Recognition of ThiS by an antibody Fv

A helical glutamate stands out on this face of ThiS, a sulfur carrier protein from Sphingobacteriaceae: in the starting complex, arginines from both antibody chains reach it, and an antibody aspartate brings a like charge close.

Target sequence: MEVNINHQTFFVNGQHLIAALESYGLTQTKGVAIAVNEHVVPKSSWESFQIHPGDHITIITAAQGG

Starting Fv: VH: QVQLVQSGAEVKKPGASVKVSCKASGYTFITAFINWVRQAPGQGLEWMGWINTYNGKTNYAQKVQGRVTMTADTSTSTAYMDLRSLRSDDTAVYYCARQLRSSPVDGMDVWGQGTTVTVSS VL: DIVMTQTPLSLSVTPGQPASISCKSSQSLLDFRDESRLYWYLQKPGQPPQLLIYKVSNRLSGVPDRFSGSGSGTDFTLKISRVEAEDVGIYYCMQGLQTPYTFGQGTKVEIK

Predicted starting complex, target first:
């Protein structure tokens, strides 16, 4: 499916938020906050949160290296 | 069946550029990152960066930031690594490697045969 | 950058005997799924690296079961229960948690 992450279109091969984060290139949670369609998704829900084609995902990364 | 085939060896002068190609087959090209990893003679492995082959987003190692451009052509299932302003310490074998992001592996599981780039004055 | 430290850097093994390689990371390798993103590669002479073990302990399809990985936190181990001639080469651990992805220095395994 295609979703929007930080104003860029990504192909995501999966149905949950964490698959979108992987397509974006993130693998860890330290200093990361996420909203889907303007609703904050808590870290405990990332693996189970279902995404749909055309969702708008916002990823905010704190100033931490790497 | 899954295969990455790279372009042939290159000999370059300092200050020149090199563009290495990596043609993928046997899987859906847009579902993976293509990583580039190099190995200087007698040395270990050094990751250079990856490209998201669907949208062209890249991530480069700081050591090569500003000198490298990674691109992908989905119509030919081919990734490219262009390294500019070559120095003698860029002499290495350059590998491409796929990483299926949605796979349980999610690591560099298939590698190209390598492309030797020699930079000599 | 995450520093990966391998020991030993060289290992000479009698055929049929076990071998053990240690890999230590400068920080935790746990990802979103609480899985450690630690990978083991073998580079046989004249070949590209090949993936053996992904995420600490999972053998890639076609990898013999004499290879096993273990570890937690920052300490990881690759074991070969009975070294064979085809196992000769340089073994690398790699972290796939954050960019730049980083490798250990390599452990050369040879038969004596």
């Amino acid at each position: 499916m295609e979703v929007n992450i930080n104003h860029q279109t990504f192909f995501v091969n999966g149905q949950h938020l964490i698959a979108a984060l992987e397509s974006y290139g993130l693998t860890q949670t330290k200093g990361v906050a996420i909203a889907v369609n303007e609703h904050v998704v808590p870290k405990s829900s990332w693996e189970s949160f279902q995404i749909h084609p055309g969702d708008h995902i916002t990823i905010i990364t704190a100033a931490q290296g790497g | 069946q899954v295969q990455l085939v790279q372009s042939g060896a290159e000999v370059k002068k300092p200050g020149a550029s090199v563009k290495v190609s990596c043609k993928a087959s046997g899987y859906t090209f847009i579902t993976a990152f293509i990583n580039w990893v190099r190995q200087a003679p007698g040395q270990g492995l050094e990751w250079m960066g990856w490209i998201n082959t669907y949208n062209g987003k890249t991530n480069y190692a700081q050591k090569v930031q500003g000198r490298v451009t990674m691109t992908a052509d989905t119509s030919t299932s081919t990734a490219y690594m262009d390294l500019r302003s070559l120095r003698s310490d860029d002499t290495a074998v350059y590998y491409c490697a796929r990483q299926l992001r949605s796979s349980p592996v999610d690591g560099m599981d298939v590698w190209g045969q390598g492309t030797t780039v020699t930079v000599s004055s | 950058d995450i520093v990966m430290t391998q020991t030993p850097l060289s290992l000479s093994v009698t055929p049929g005997q076990p071998a053990s390689i240690s890999c230590k990371s400068s920080q935790s390798l746990l990802d979103f799924r609480d899985e450690s993103r630690l990978y083991w590669y073998l580079q046989k002479p004249g070949q590209p690296p090949q993936l053996l073990i992904y995420k600490v302990s999972n053998r890639l399809s076609g990898v013999p079961d004499r290879f096993s990985g273990s570890g937690s936190g920052t300490d990881f181990t690759l074991k070969i229960s009975r070294v064979e001639a085809e196992d000769v080469g340089i073994y690398y651990c790699m972290q796939g948690l954050q960019t730049p992805y980083t490798f250990g220095q390599g452990t050369k395994v040879e038969i004596k």

All structures and binding outcomes here come from computation, not measurement. HC and LC mark the antibody's heavy and light chain residues, numbered sequentially along each chain; unmarked residues belong to ThiS.

(1) The first mutant combines HC N55S with LC F32L. In CDR-H2, HC Asn55 hydrogen-bonds to the Thr9 backbone and touches Phe10; in CDR-L1, LC Phe32 covers Ile18, Leu21 and the Leu26–Thr29 loop. Predicted affinity rises sharply, making this the current lead. HC Ser55 forms a backbone hydrogen bond with Gln8, while LC Leu32 retains a backbone bond to Thr27. Smaller side chains may seat better, outweighing the lost contacts of LC Arg37 and LC Gln98, but neither change can be credited alone.

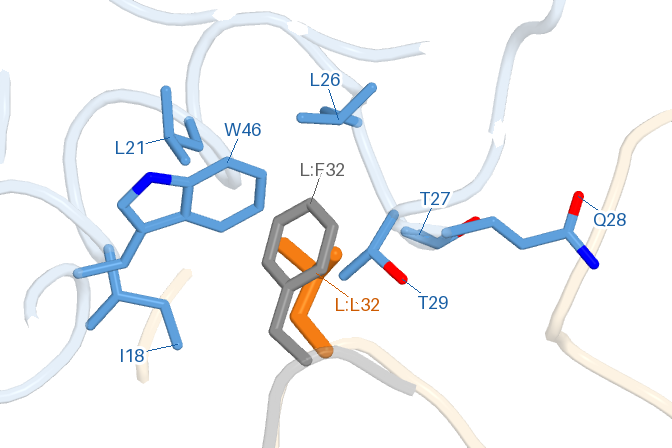
LC F32L beside Ile18, Leu21 and Leu26–Thr29, with the old side chain gray, the new one orange and target residues blue. Throughout, dashed lines are the polar contacts of just the one model drawn; only those that persist from model to model count as bonds in the text.

(2) HC I30T and LC R33G alter an isoleucine touching Phe11 and an arginine that lies against Ile18 while forming salt bridges with Glu22 and Glu47. The mutant is predicted to bind far worse, and no reliable complex emerges. Glycine supplies neither charge nor side-chain packing, a plausible cause.

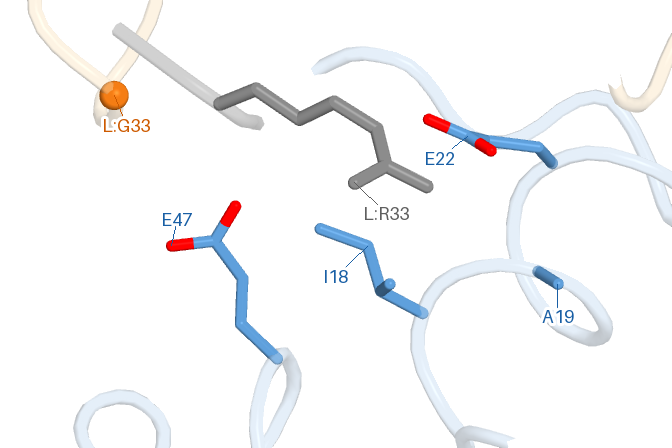
LC R33G overlaid on the earlier pose, near Ile18, Glu22 and Glu47.

(3) HC W50S accompanies LC Q98S. The tryptophan rests on Gly25, whereas the glutamine only grazes Thr27 and Gln28. Predicted affinity is much lower, with the binding mode uncertain. Glycine leaves its backbone open to a flat ring, and serine is probably too short to cover it.

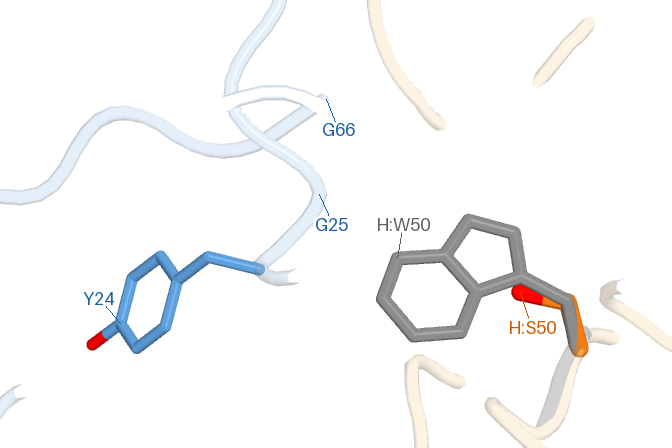
HC W50S overlaid on the earlier pose, near Tyr24 and Gly25.

(4) HC N52S shortens a residue that touches Phe10 and hydrogen-bonds to the Ser23 backbone; LC R33Y replaces the arginine bridging Glu22 and Glu47. Predicted affinity falls steeply. No dependable contacts can be read, but tyrosine lacks the positive charge, and serine may not reach Ser23.

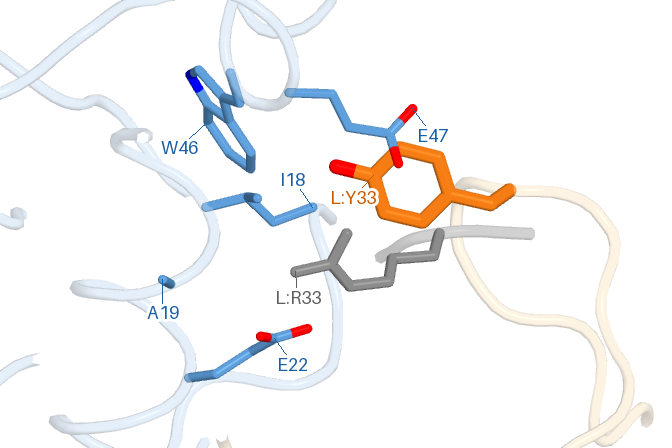
LC R33Y overlaid on the earlier pose, among Ile18, Glu22, Trp46 and Glu47.

(5) LC L32S and LC R33W change neighbours that share Ile18, one also touching the Thr27 loop and the other the glutamates. This mutant is predicted to bind much worse and cannot be placed with confidence. Tryptophan's bulk presumably makes up for neither the leucine's fit nor the arginine's charge.

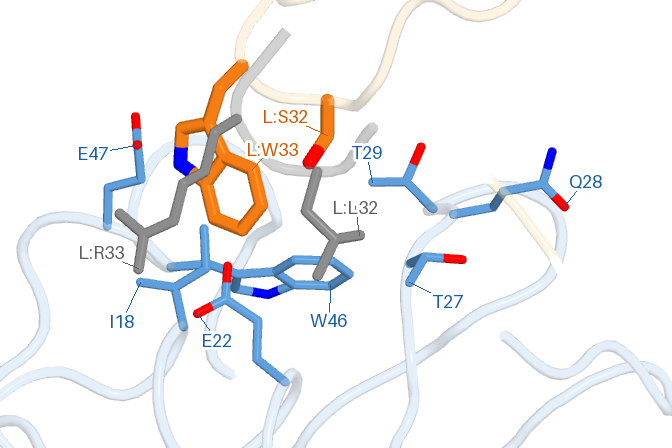
LC L32S and LC R33W overlaid on the earlier pose, near Ile18, Glu22, Thr27 and Glu47.

(6) HC T31Y enlarges a CDR-H1 residue touching Phe11. In CDR-H3, HC R101F replaces an arginine that leans on Glu22 and hydrogen-bonds to its backbone. Predicted affinity is higher, and both changes enter the current lead. HC Tyr31 reaches Asn13 as well as Phe11, and HC Phe101 settles against Ser23. Either ring could account for the gain through added packing.

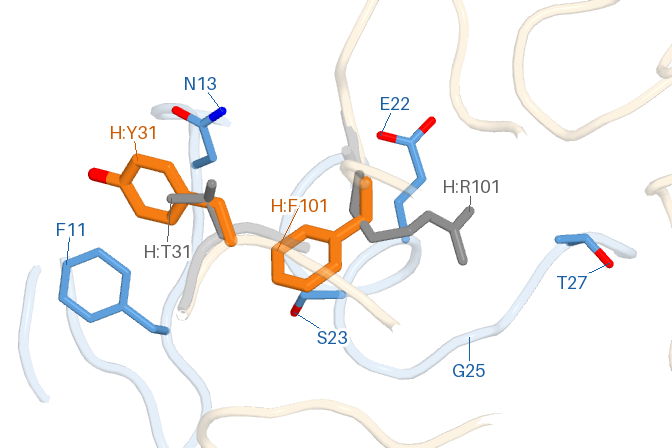
HC T31Y and HC R101F with Phe11, Asn13, Glu22 and Ser23.

(7) HC W50T replaces the ring over Gly25, and LC L32W the leucine now touching Ile18, Leu21, Thr27, Gln28 and Trp46. Predicted affinity falls far below that of the current lead, leaving no trustworthy structure. Threonine may leave Gly25 uncovered, while tryptophan may crowd the leucine's niche.

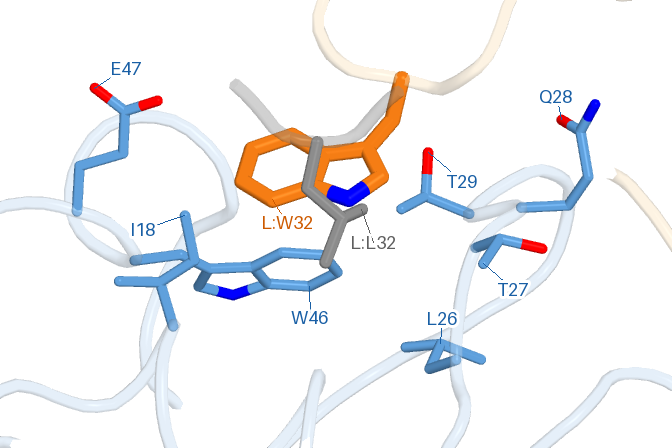
LC L32W with Ile18, Leu26–Thr29 and Trp46.

(8) HC F101T removes the ring on Ser23, and LC R33K exchanges the arginine at Glu22 and Glu47 for another cation. The mutant is predicted to bind far worse, with its contacts unresolved. Lysine may be unable to span the glutamates as a broad guanidinium group does, although the missing ring could also be responsible.

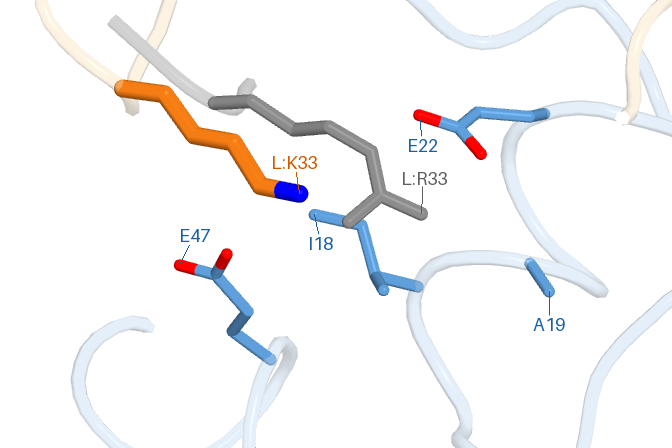
LC R33K overlaid on the earlier pose, near Ile18, Glu22 and Glu47.

(9) HC Y31T restores threonine where tyrosine touches Phe11 and Asn13, and HC F101H changes the ring against Ser23. Predicted affinity rises, and this mutant becomes the current lead. HC Thr31 keeps Phe11, HC His101 keeps Ser23, and HC Phe33 regains contact with Gly25. Only HC R101H separates this design from mutant 1, so histidine is favored over arginine. A compact, polar ring may suit the surface around Ser23.

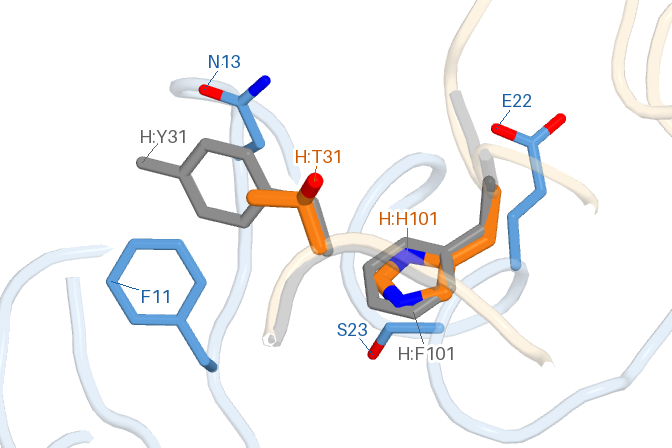
HC Y31T and HC F101H with Phe11, Asn13, Glu22 and Ser23.

(10) HC S55N returns asparagine to the position beside Gln8 and Phe10. LC L32T replaces the leucine nestled among Ile18, Leu21, Trp46 and the Thr27 loop. Predicted affinity is far lower, and the complex is poorly defined. Since the starting interface accommodates HC Asn55, suspicion falls more on the short, polar threonine, though both may contribute.

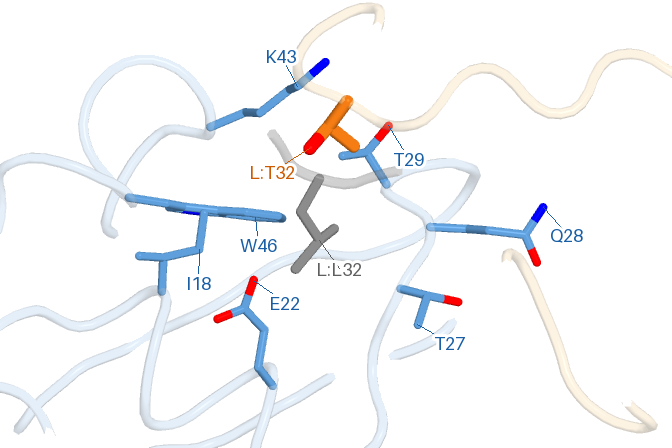
LC L32T overlaid on the earlier pose, near Ile18, Thr27 and Trp46.

(11) HC S55Y and LC L32N alter the same serine by Gln8 and leucine by Ile18. The result is predicted to bind much worse, without a convincing orientation. Tyrosine may be too large beside the target's strand, and an amide is probably a poor match for the leucine's largely nonpolar surroundings.

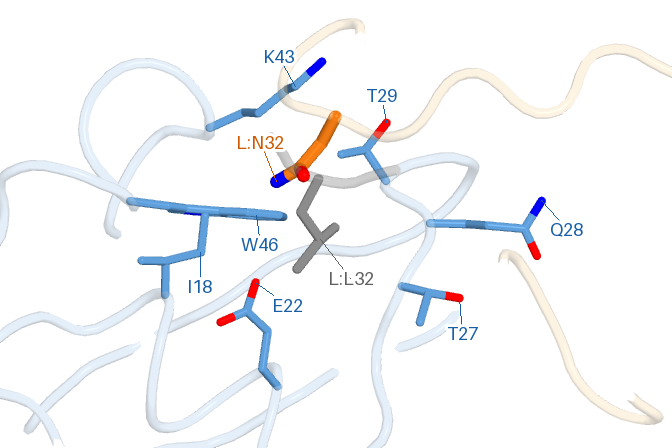
LC L32N overlaid on the earlier pose, near Ile18, Thr27 and Trp46.

(12) HC Y54F is paired with LC R33I. The tyrosine lies along Thr9–Phe11 and hydrogen-bonds to Glu2; the arginine meets Ile18, Glu22 and Glu47. Predicted affinity falls heavily, and no new contacts can be assigned. Both changes strip polar partners from target carboxylates, which likely explains the loss.

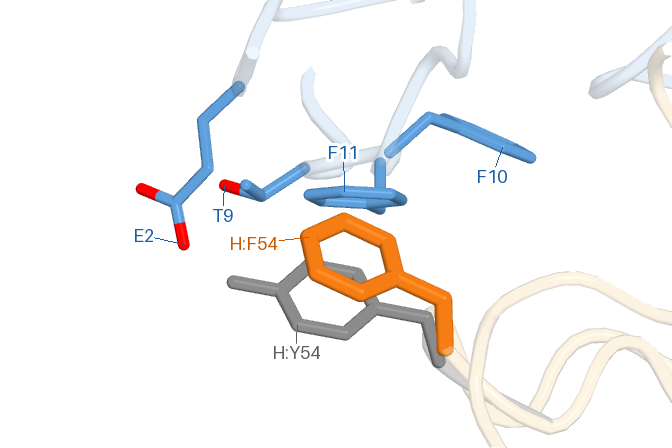
HC Y54F overlaid on the earlier pose, beside Glu2 and Thr9–Phe11.

(13) LC D31S changes an aspartate that just brushes Thr27, while LC R33G removes the side chain linking Glu22 and Glu47. Predicted affinity is much lower, with no secure placement. Dropping a nearby negative charge apparently cannot compensate for losing the arginine.

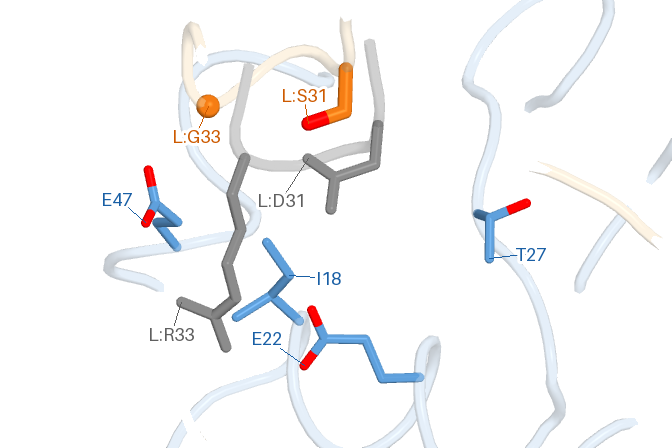
LC D31S and LC R33G overlaid on the earlier pose, near Ile18, Glu22, Thr27 and Glu47.

(14) HC S55A trims the serine at Gln8 and Phe10, and LC L97V shortens a CDR-L3 leucine lying on Thr27 and Gln28. Predicted affinity is essentially unchanged, and the current lead stays. HC Ala55 and LC Val97 preserve the backbone hydrogen bonds to Gln8 and Thr27, which may explain the tolerance. Some packing is lost, while a new salt bridge from LC Asp34 to Lys43 brings no evident net gain.

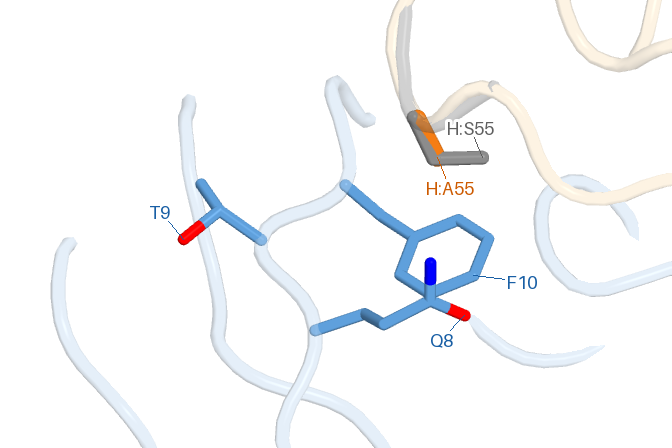
HC S55A beside Gln8, Thr9 and Phe10.

(15) HC H101L replaces the histidine on Ser23, and LC R33N the arginine at Ile18, Glu22 and Glu47. This mutant is predicted to bind far worse and yields no reliable geometry. Short, neutral asparagine probably cannot engage both glutamates, and losing the ring may add to the cost.

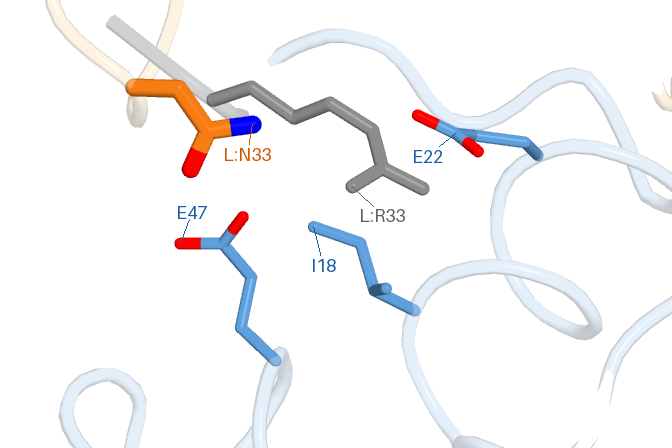
LC R33N overlaid on the earlier pose, near Ile18, Glu22 and Glu47.

The best design overall is mutant 9, which differs from the start by HC N55S, HC R101H and LC F32L. Its predicted affinity is far higher than the start's, and its interface is modelled with confidence.

Final Fv: VH: QVQLVQSGAEVKKPGASVKVSCKASGYTFITAFINWVRQAPGQGLEWMGWINTYSGKTNYAQKVQGRVTMTADTSTSTAYMDLRSLRSDDTAVYYCARQLHSSPVDGMDVWGQGTTVTVSS VL: DIVMTQTPLSLSVTPGQPASISCKSSQSLLDLRDESRLYWYLQKPGQPPQLLIYKVSNRLSGVPDRFSGSGSGTDFTLKISRVEAEDVGIYYCMQGLQTPYTFGQGTKVEIK

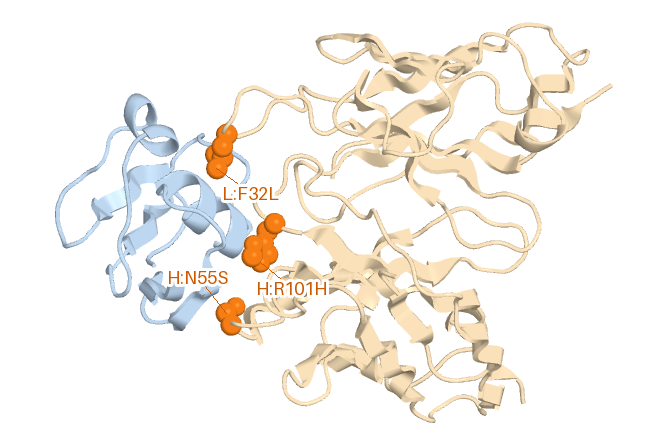
The whole final complex, with ThiS pale blue, the Fv pale orange and side chains that differ from the start as orange spheres.

On the light chain, the predictions favor a medium-sized hydrophobic residue, LC Leu32, between Ile18, Leu21, Trp46 and the Thr27 loop, next to LC Arg33 bridging Glu22 and Glu47. Every mutant lacking that arginine, even with lysine, has much lower predicted affinity, as do those with a small polar residue or tryptophan at LC 32. These changes look best avoided, although each is tested only alongside another.

On the heavy chain, the predictions favor histidine at HC 101 against Ser23 and a small residue at HC 55 beside Gln8. With the same caution about paired changes, they support keeping the broad ring of HC Trp50 over Gly25 and the hydrogen bonds of HC Asn52 and HC Tyr54. Modest trimming appears tolerated at HC 55 and LC 97, where the hydrogen bonds come from the backbone.